Q: The target is a DUF4325 domain-containing protein from Methanosarcinaceae, with this sequence: MIDTVKIRVADSVGSGFCVASGDGQRIHEAIVGAFHINKKVKLSFSEVTDLTAAFLNAAIGQLYGKFSENFIREYLSVEDLSKEDLILFKKVVDRAKGYFKNPEPYRLAVQDVIGENDE

The starting binder is a nanobody, numbered sequentially along its chain: QVQLVESGGGLVQAGGSLRLSCAVSGRTLSIFEVGWFRQAPGKEREFVAGINLIFDKTYVADSAKGRFTISRDNAKNSVYLQMDSLKPEDTALYYCAASNTVGSNIERLLRAKAYWGQGTQVTVSS

The predicted pose of the binder on its target:
């Protein structure tokens, strides 16, 4: 039986303002730490009021450079995202999968469409 | 404003195979979990299989493990249930269900909040 740790994103960031890549990097490191001790991670976005691609690329997108899709599929789950934030989350995941298969041209395209400063 | 249309049902001999399709239309970008349920006469609707469209994680009920596979095709906005090694007890009306959110238990979420199709009949003869 593999243990699951729940990470409340707003608690880890210290606010519902999940917009900066630096805060995303802290979430990333928590996820990686749990994966390295063979724990599954459930991310809760309860009380998150603002969520950006910059945060999610740092927190989640980078995982696809360190772990296989199969591993992430089995070890990572999310809950408490609004419909709009779920759409954003899925876009980030889909782009990260593509980026780590063909990094240079895909990375430039993702920056053009999603970007760190989306309109 | 999501519509689901199931297809691919029919009559098949025991041991045979069928592939069910669920075509999703309307606000398809807002669909994140899809599953198949079935209902035999006089029985409650039973979860068969589900898929989380964010991570492509699949779930298969114990009665179908090793025999049924769920998959998706984003380009066609469709989810498929491949049913192999069919048995007479698989005879049922099969429903597609889709959700615009995610939860800790896909079966429980779909039962509570899904958009549902009209169903497609699968009949497995001995």
């Amino acid at each position: 039986m593999i243990d699951t740790v729940k990470i409340r994103v707003a608690d880890s960031v210290g606010s519902g303002f999940c917009v900066a890549s630096g805060d995303g990097q802290r979430i990333h490191e928590a996820i990686v730490g749990a994966f390295h001790i063979n724990k599954k991670v459930k991310l809760s976005f309860s009380e998150v009021t603002d969520l950006t691609a910059a945060f999610l690329n740092a927190a989640i997108g980078q995982l696809y450079g360190k772990f296989s899709e199969n591993f992430i599929r089995e070890y990572l789950s999310v809950e408490d995202l609004s419909k709009e934030d779920l759409i954003l989350f899925k876009k980030v995941v889909d782009r990260a999968k593509g980026y780590f298969k063909n990094p240079e041209p895909y990375r430039l395209a993702v920056q053009d469409v999603i970007g760190e400063n989306d309109e | 404003q999501v519509q689901l249309v199931e297809s691919g049902g029919g009559l098949v001999q025991a041991g045979g195979s069928l592939r069910l399709s669920c075509a999703v239309s309307g606000r398809t970008l807002s669909i994140f979990e899809v599953g198949w349920f079935r209902q035999a006469p006089g029985k409650e609707r039973e979860f068969v299989a589900g898929i989380n469209l964010i991570f492509d994680k699949t779930y298969v009920a114990d009665s179908a493990k090793g025999r049924f596979t769920i998959s998706r095709d984003n380009a066609k906005n469709s989810v498929y249930l491949q049913m192999d090694s069919l048995k007479p007890e698989d005879t049922a009306l099969y429903y597609c269900a889709a959700s615009n959110t995610v939860g800790s238990n896909i079966e429980r979420l779909l039962r509570a909040k899904a958009y549902w199709g009209q169903g497609t009949q699968v009949t497995v003869s001995s």

A: All structures and binding outcomes here are computed predictions, with no measurements behind them.

Q: Is changing the binder's lysine 57 to glutamate a gain, a loss, or a wash?

A: A predicted loss, so the parent sequence stays. Lys57, in CDR2, rests against target Arg73 and forms a salt bridge with target Glu74, though it also lies near the target's positive Lys40. The mutant cannot be placed confidently. Reversing the charge probably turns the attraction to Glu74 into repulsion.

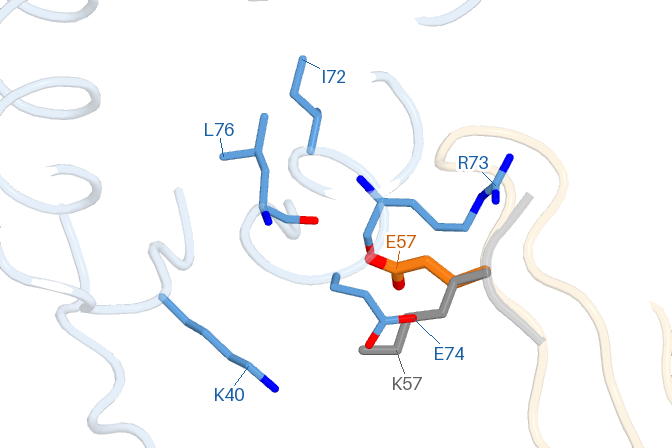
Lysine 57 to glutamate, overlaid on the parent pose, with the old side chain gray, the new one orange, and target Lys40, Arg73 and Glu74 blue. Only one of the repeated predictions is pictured each time, with dashes for its possible hydrogen bonds; only those that persist from model to model count as bonds in the text.

Q: Does the mutant with serine 30 to threonine and aspartate 56 to arginine bind less well than the parent sequence?

A: Yes, less well by prediction, and neither substitution is kept. Ser30, in CDR1, only grazes target Ile87, while Asp56, in CDR2, makes a backbone hydrogen bond with target Arg73 and a salt bridge with target Lys97. No reliable pose emerges for the mutant. Arginine near two positive residues is a plausible cause, but the pair leaves the blame unsettled.

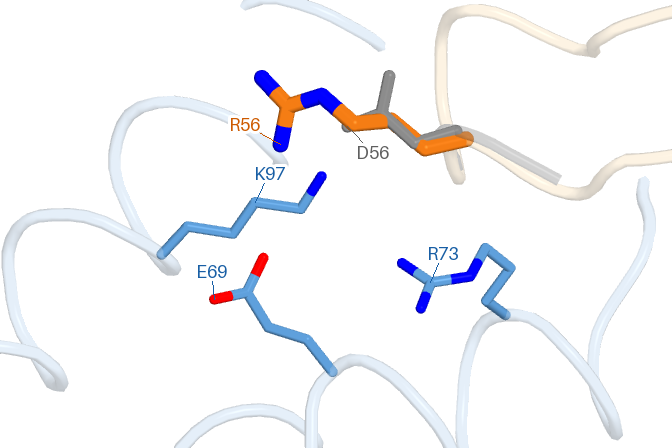
Aspartate 56 to arginine, with target Glu69, Arg73 and Lys97.

Q: Does binding get worse or better with aspartate 56 to glutamine?

A: Worse, the prediction says, so Asp56 stays. The binder's placement becomes uncertain. Glutamine is polar but neutral and cannot replace the salt bridge to target Lys97, which suggests that the negative charge matters here.

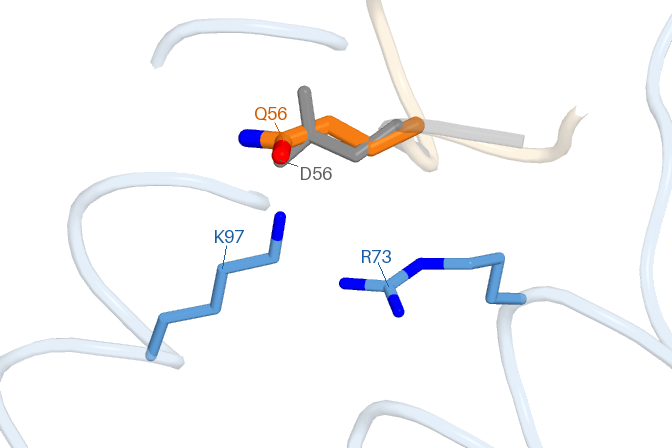
Aspartate 56 to glutamine, with target Arg73 and Lys97.

Q: Estimate whether serine 30 to phenylalanine, together with asparagine 100 to glutamine, improves, impairs, or maintains binding.

A: It improves predicted binding, and this mutant becomes the parent sequence. Where serine hardly reached target Ile87, Phe30 lies against both Lys83 and Ile87 on a target helix. In CDR3, Gln100 keeps asparagine's packing against target Lys83 and adds a hydrogen bond to it. The binder's framework Arg72 also no longer sits close to the like charge of target Lys97. Either substitution, or both, could account for the gain.

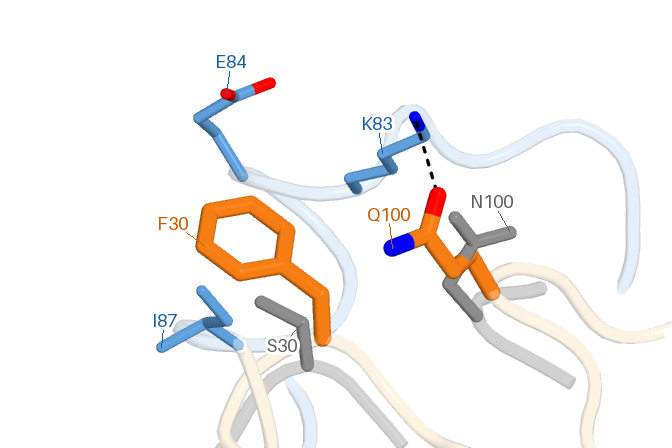
Serine 30 to phenylalanine and asparagine 100 to glutamine, with target Lys83, Glu84 and Ile87.

Q: Say whether phenylalanine 32 to isoleucine hurts or helps binding.

A: It hurts predicted binding badly and is dropped. Phe32, in CDR1, covers Leu86, Ile87 and Lys90 on that same target helix. With isoleucine, no dependable arrangement of the complex appears. A smaller, branched side chain probably cannot cover the surface that the flat ring does.

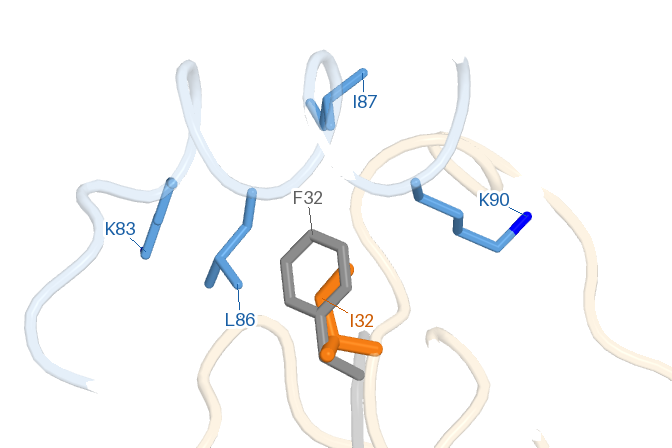
Phenylalanine 32 to isoleucine, with target Lys83, Leu86, Ile87 and Lys90.

Q: A quick check on glycine 103 to asparagine: gain, loss, or wash?

A: A large predicted gain, so Asn103 joins the parent sequence. Gly103, in CDR3, has no consistent contact with the target. Asparagine brushes Val78 and Glu79 on a target strand, and binder Ile54 gains packing against target Leu86. These modest contacts do not fully explain so large a gain. Replacing a flexible glycine may also steady the loop.

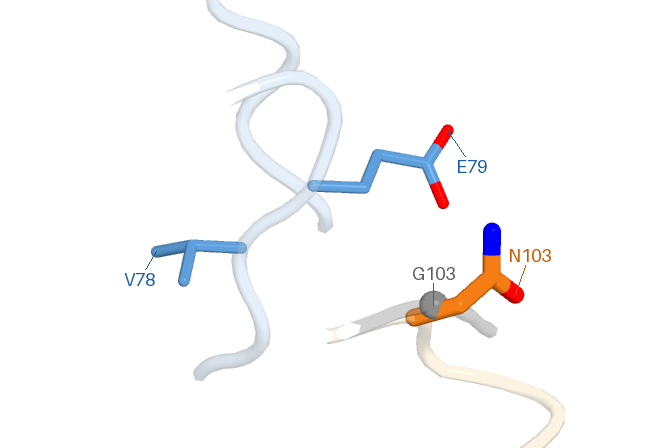
Glycine 103 to asparagine, with target Val78 and Glu79.

Q: Does the serine 104 to tyrosine mutant bind less well than the parent sequence?

A: Yes, it is predicted to bind far less well, so serine stays. Ser104, in CDR3, lightly touches target Lys42, Ser77, Val78 and Glu79. The mutant has no trustworthy pose, perhaps because a bulky ring cannot fit so close to these strands.

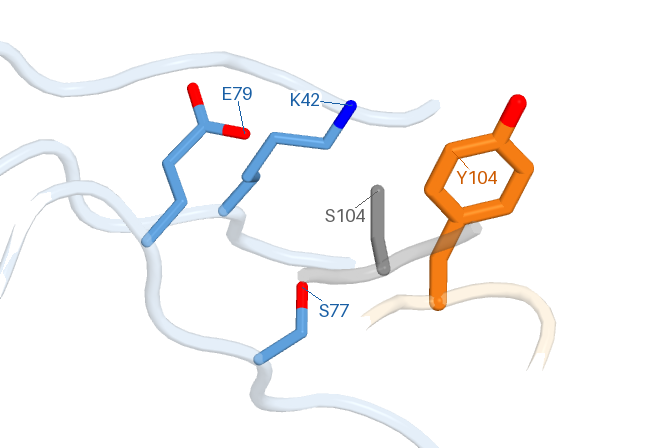
Serine 104 to tyrosine, with target Lys42, Ser77 and Glu79.

Q: Is binding worse or better with phenylalanine 30 to glycine plus arginine 108 to aspartate?

A: Far worse, as computed, and both are discarded. Gly30 only skims target Lys83 and Ile87, where the ring had packed, and binder Phe32 loses its own packing against Lys83. Position 108, in CDR3, makes no steady target contact with either side chain. The lost packing is a likely cause, but an indirect effect of the charge reversal cannot be excluded.

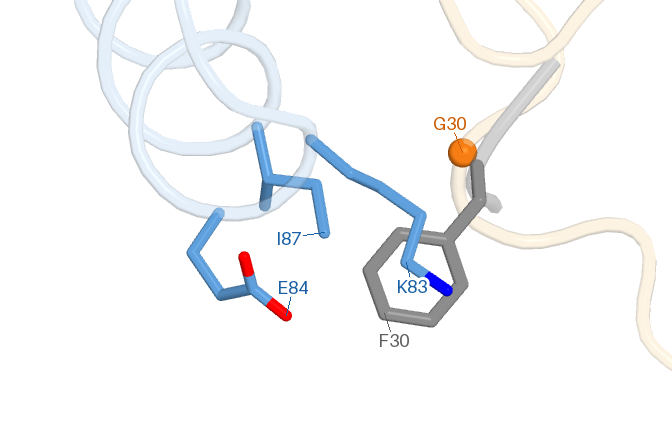
Phenylalanine 30 to glycine, with target Lys83, Glu84 and Ile87.

Q: Estimate whether phenylalanine 32 to leucine improves, impairs, or maintains binding.

A: It sharply impairs predicted binding and is not kept. In the parent sequence, Phe32 spans target Lys83, Leu86, Ile87 and Lys90. Leucine, like isoleucine, leaves the complex poorly defined, so hydrophobicity alone seems insufficient here.

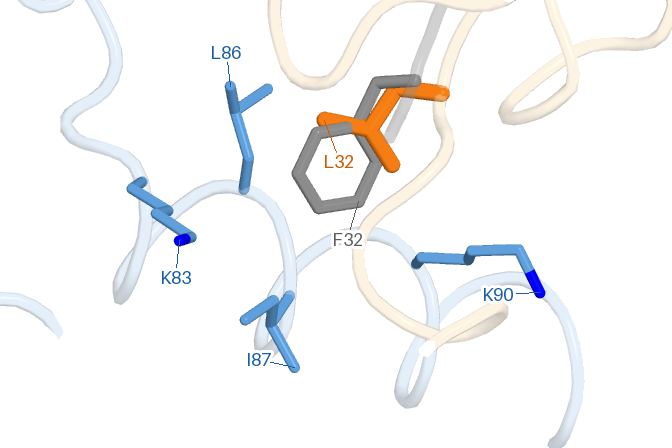
Phenylalanine 32 to leucine, with target Lys83, Leu86, Ile87 and Lys90.

Q: Does phenylalanine 32 to aspartate hurt or help?

A: It hurts greatly in the prediction, so the parent sequence stands. The mutant finds no convincing position on the target. Although target Lys83 and Lys90 offer positive charges, aspartate removes the ring and would put a charge against target Leu86 and Ile87, probably a poor trade.

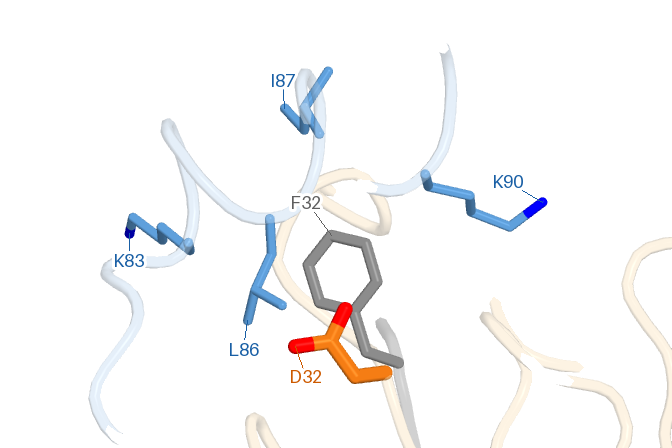
Phenylalanine 32 to aspartate, overlaid on the parent pose, with target Lys83, Leu86, Ile87 and Lys90.

Q: Isoleucine 54 to tryptophan: gain, loss, or wash?

A: A large predicted loss, and isoleucine stays. Ile54, in CDR2, nestles against target Leu86, Phe89 and Lys90. With tryptophan, the binding geometry is uncertain. The site suits a hydrophobic side chain but probably lacks room for such a large one.

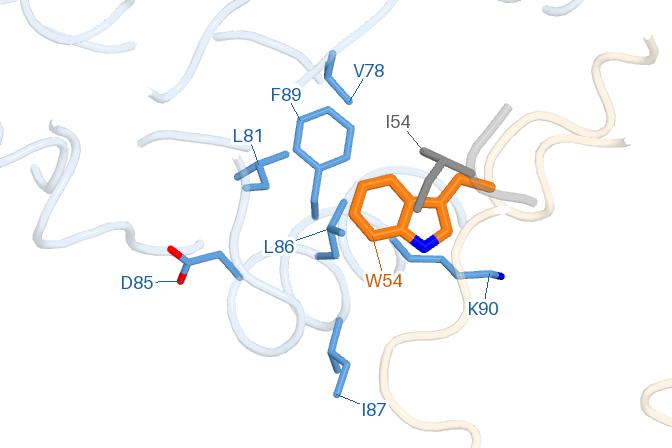
Isoleucine 54 to tryptophan, overlaid on the parent pose, with target Val78, Leu81, Leu86, Phe89 and Lys90.

Q: Does the glutamine 100 to asparagine mutant bind less well than the parent sequence?

A: Yes, less well as modelled, so Gln100 remains. Glutamine packs against target Lys83, whereas the shorter asparagine only grazes target Lys83 and Leu86. Packing is also lost between binder Ile54 and target Leu86, and between binder Phe55 and target Arg73. This single reversion shows a contribution from glutamine, plausibly through its longer reach.

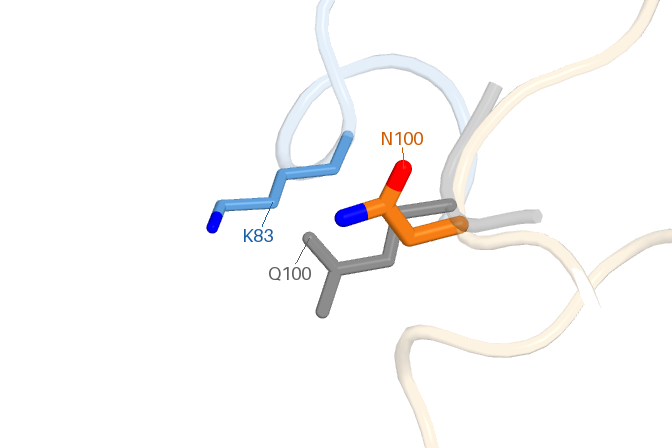
Glutamine 100 to asparagine, with target Lys83.

Q: Does binding get worse or better with phenylalanine 30 to serine?

A: Worse, by prediction, and Phe30 is retained. Serine still meets target Lys83 but gives up the packing against target Ile87, and binder Phe32 no longer rests on Lys83. The ring therefore appears to contribute in its own right, probably by covering more of the helix.

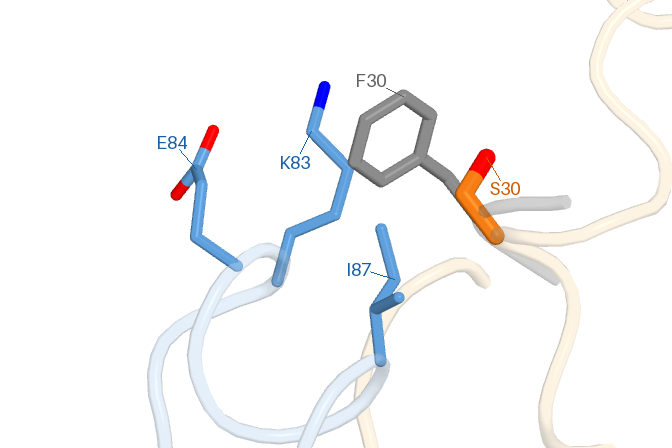
Phenylalanine 30 to serine, with target Lys83, Glu84 and Ile87.

Q: Estimate whether phenylalanine 32 to lysine improves, impairs, or maintains binding.

A: It is expected to impair binding severely and is set aside. The mutant cannot be positioned with confidence. Lysine lacks the ring's broad face for target Leu86 and Ile87, and its charge may also be repelled by target Lys83 and Lys90.

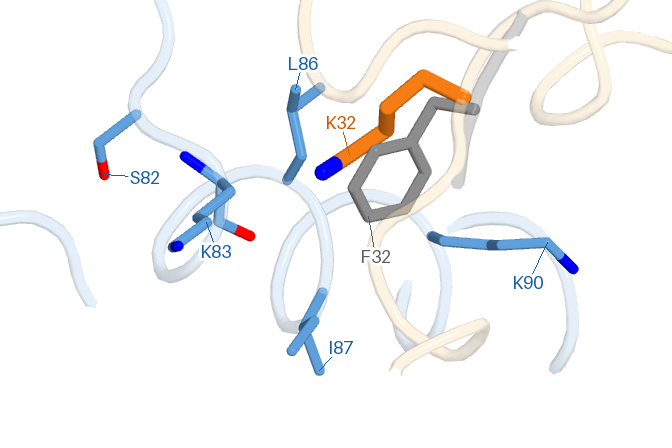
Phenylalanine 32 to lysine, overlaid on the parent pose, with target Lys83, Leu86, Ile87 and Lys90.

Q: Say whether leucine 29 to glutamate hurts or helps binding.

A: It helps predicted binding, and Glu29 enters the parent sequence. Both side chains at this CDR1 position only brush target Ile87, so direct contact does not explain the gain. However, binder Arg27 no longer lies close to target Lys83, which suggests that the glutamate eases repulsion between them.

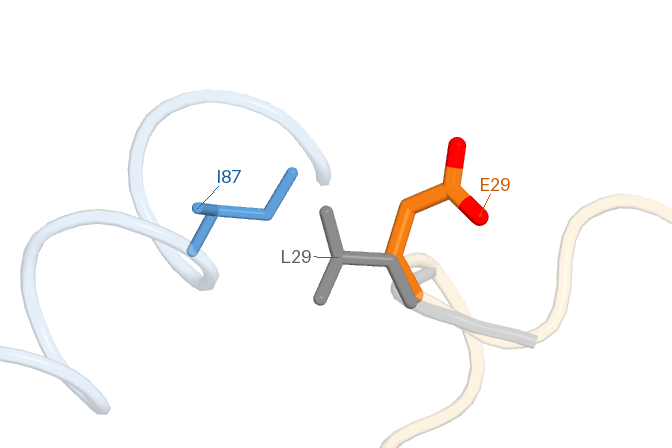
Leucine 29 to glutamate, with target Ile87.

Q: A quick check on lysine 57 to proline: gain, loss, or wash?

A: A large computed loss, so Lys57 stays. Proline still contacts target Arg73 and removes the like charge near target Lys40, but it forfeits the salt bridge to target Glu74. Binder Phe55 also trades packing against target Arg73 for target Ser77. As with glutamate, the missing salt bridge probably matters, and proline's rigid backbone may distort the loop too.

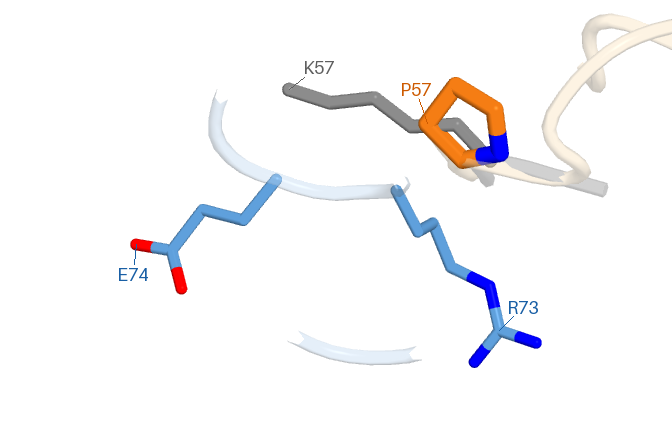
Lysine 57 to proline, with target Arg73 and Glu74.

Q: Does the leucine 53 to glutamate mutant bind less well than the parent sequence?

A: Yes, it is predicted to bind less well, so leucine is kept. Leu53, in CDR2, scarcely reaches target Lys90, while Glu53 makes a backbone hydrogen bond with it. That looks favorable, so the contacts do not explain the loss.

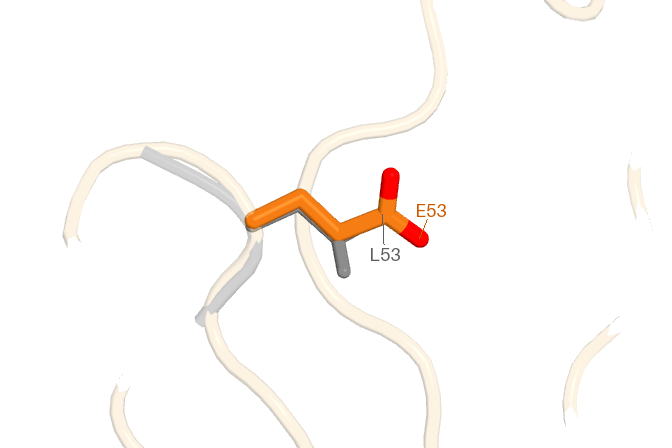
Leucine 53 to glutamate, with no target residue near enough to be drawn.

Q: Which design comes out best overall?

A: The one carrying leucine 29 to glutamate, serine 30 to phenylalanine, asparagine 100 to glutamine and glycine 103 to asparagine. Its interface is confidently modelled, and its predicted binding is far better than the starting design's.

Its sequence is: QVQLVESGGGLVQAGGSLRLSCAVSGRTEFIFEVGWFRQAPGKEREFVAGINLIFDKTYVADSAKGRFTISRDNAKNSVYLQMDSLKPEDTALYYCAASQTVNSNIERLLRAKAYWGQGTQVTVSS

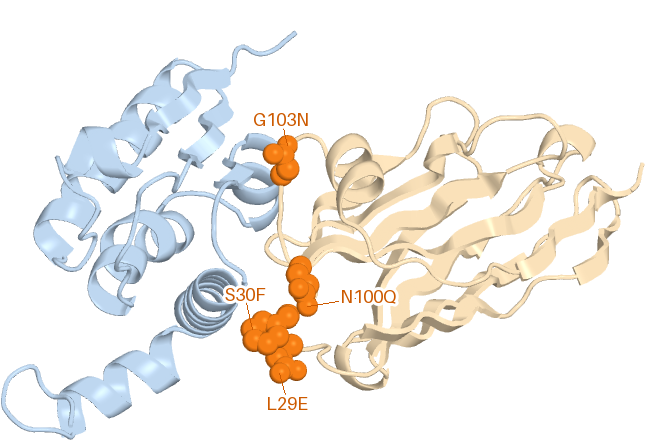
The whole final complex, with the target pale blue, the binder pale orange, and side chains that differ from the start as orange spheres.

Q: What does this target want from a binder?

A: The predictions favor broad packing along the target helix from Lys83 to Lys90. On the binder, that means aromatic rings at 30 and especially 32, a moderately sized hydrophobic residue at 54, and glutamine's reach at 100. Binder Phe55 lies against target Ile72, Arg73, Leu76, Val78 and Phe89, and binder Val102 against target Val78 and Leu86, though no substitution tests either.

Around that core, the predictions favor complementary charges: binder Asp56 for target Lys97, binder Lys57 for target Glu74, and a glutamate at binder position 29, whose benefit seems indirect. Beside the target strands, they favor asparagine over glycine at 103 and a small polar residue at 104, where the final design's serine hydrogen-bonds to target Lys42.

The changes to avoid, by these predictions, are removing the ring at 30 or 32, putting a bulky aromatic at 54 or 104, giving up either salt bridge, and placing glutamate at 53.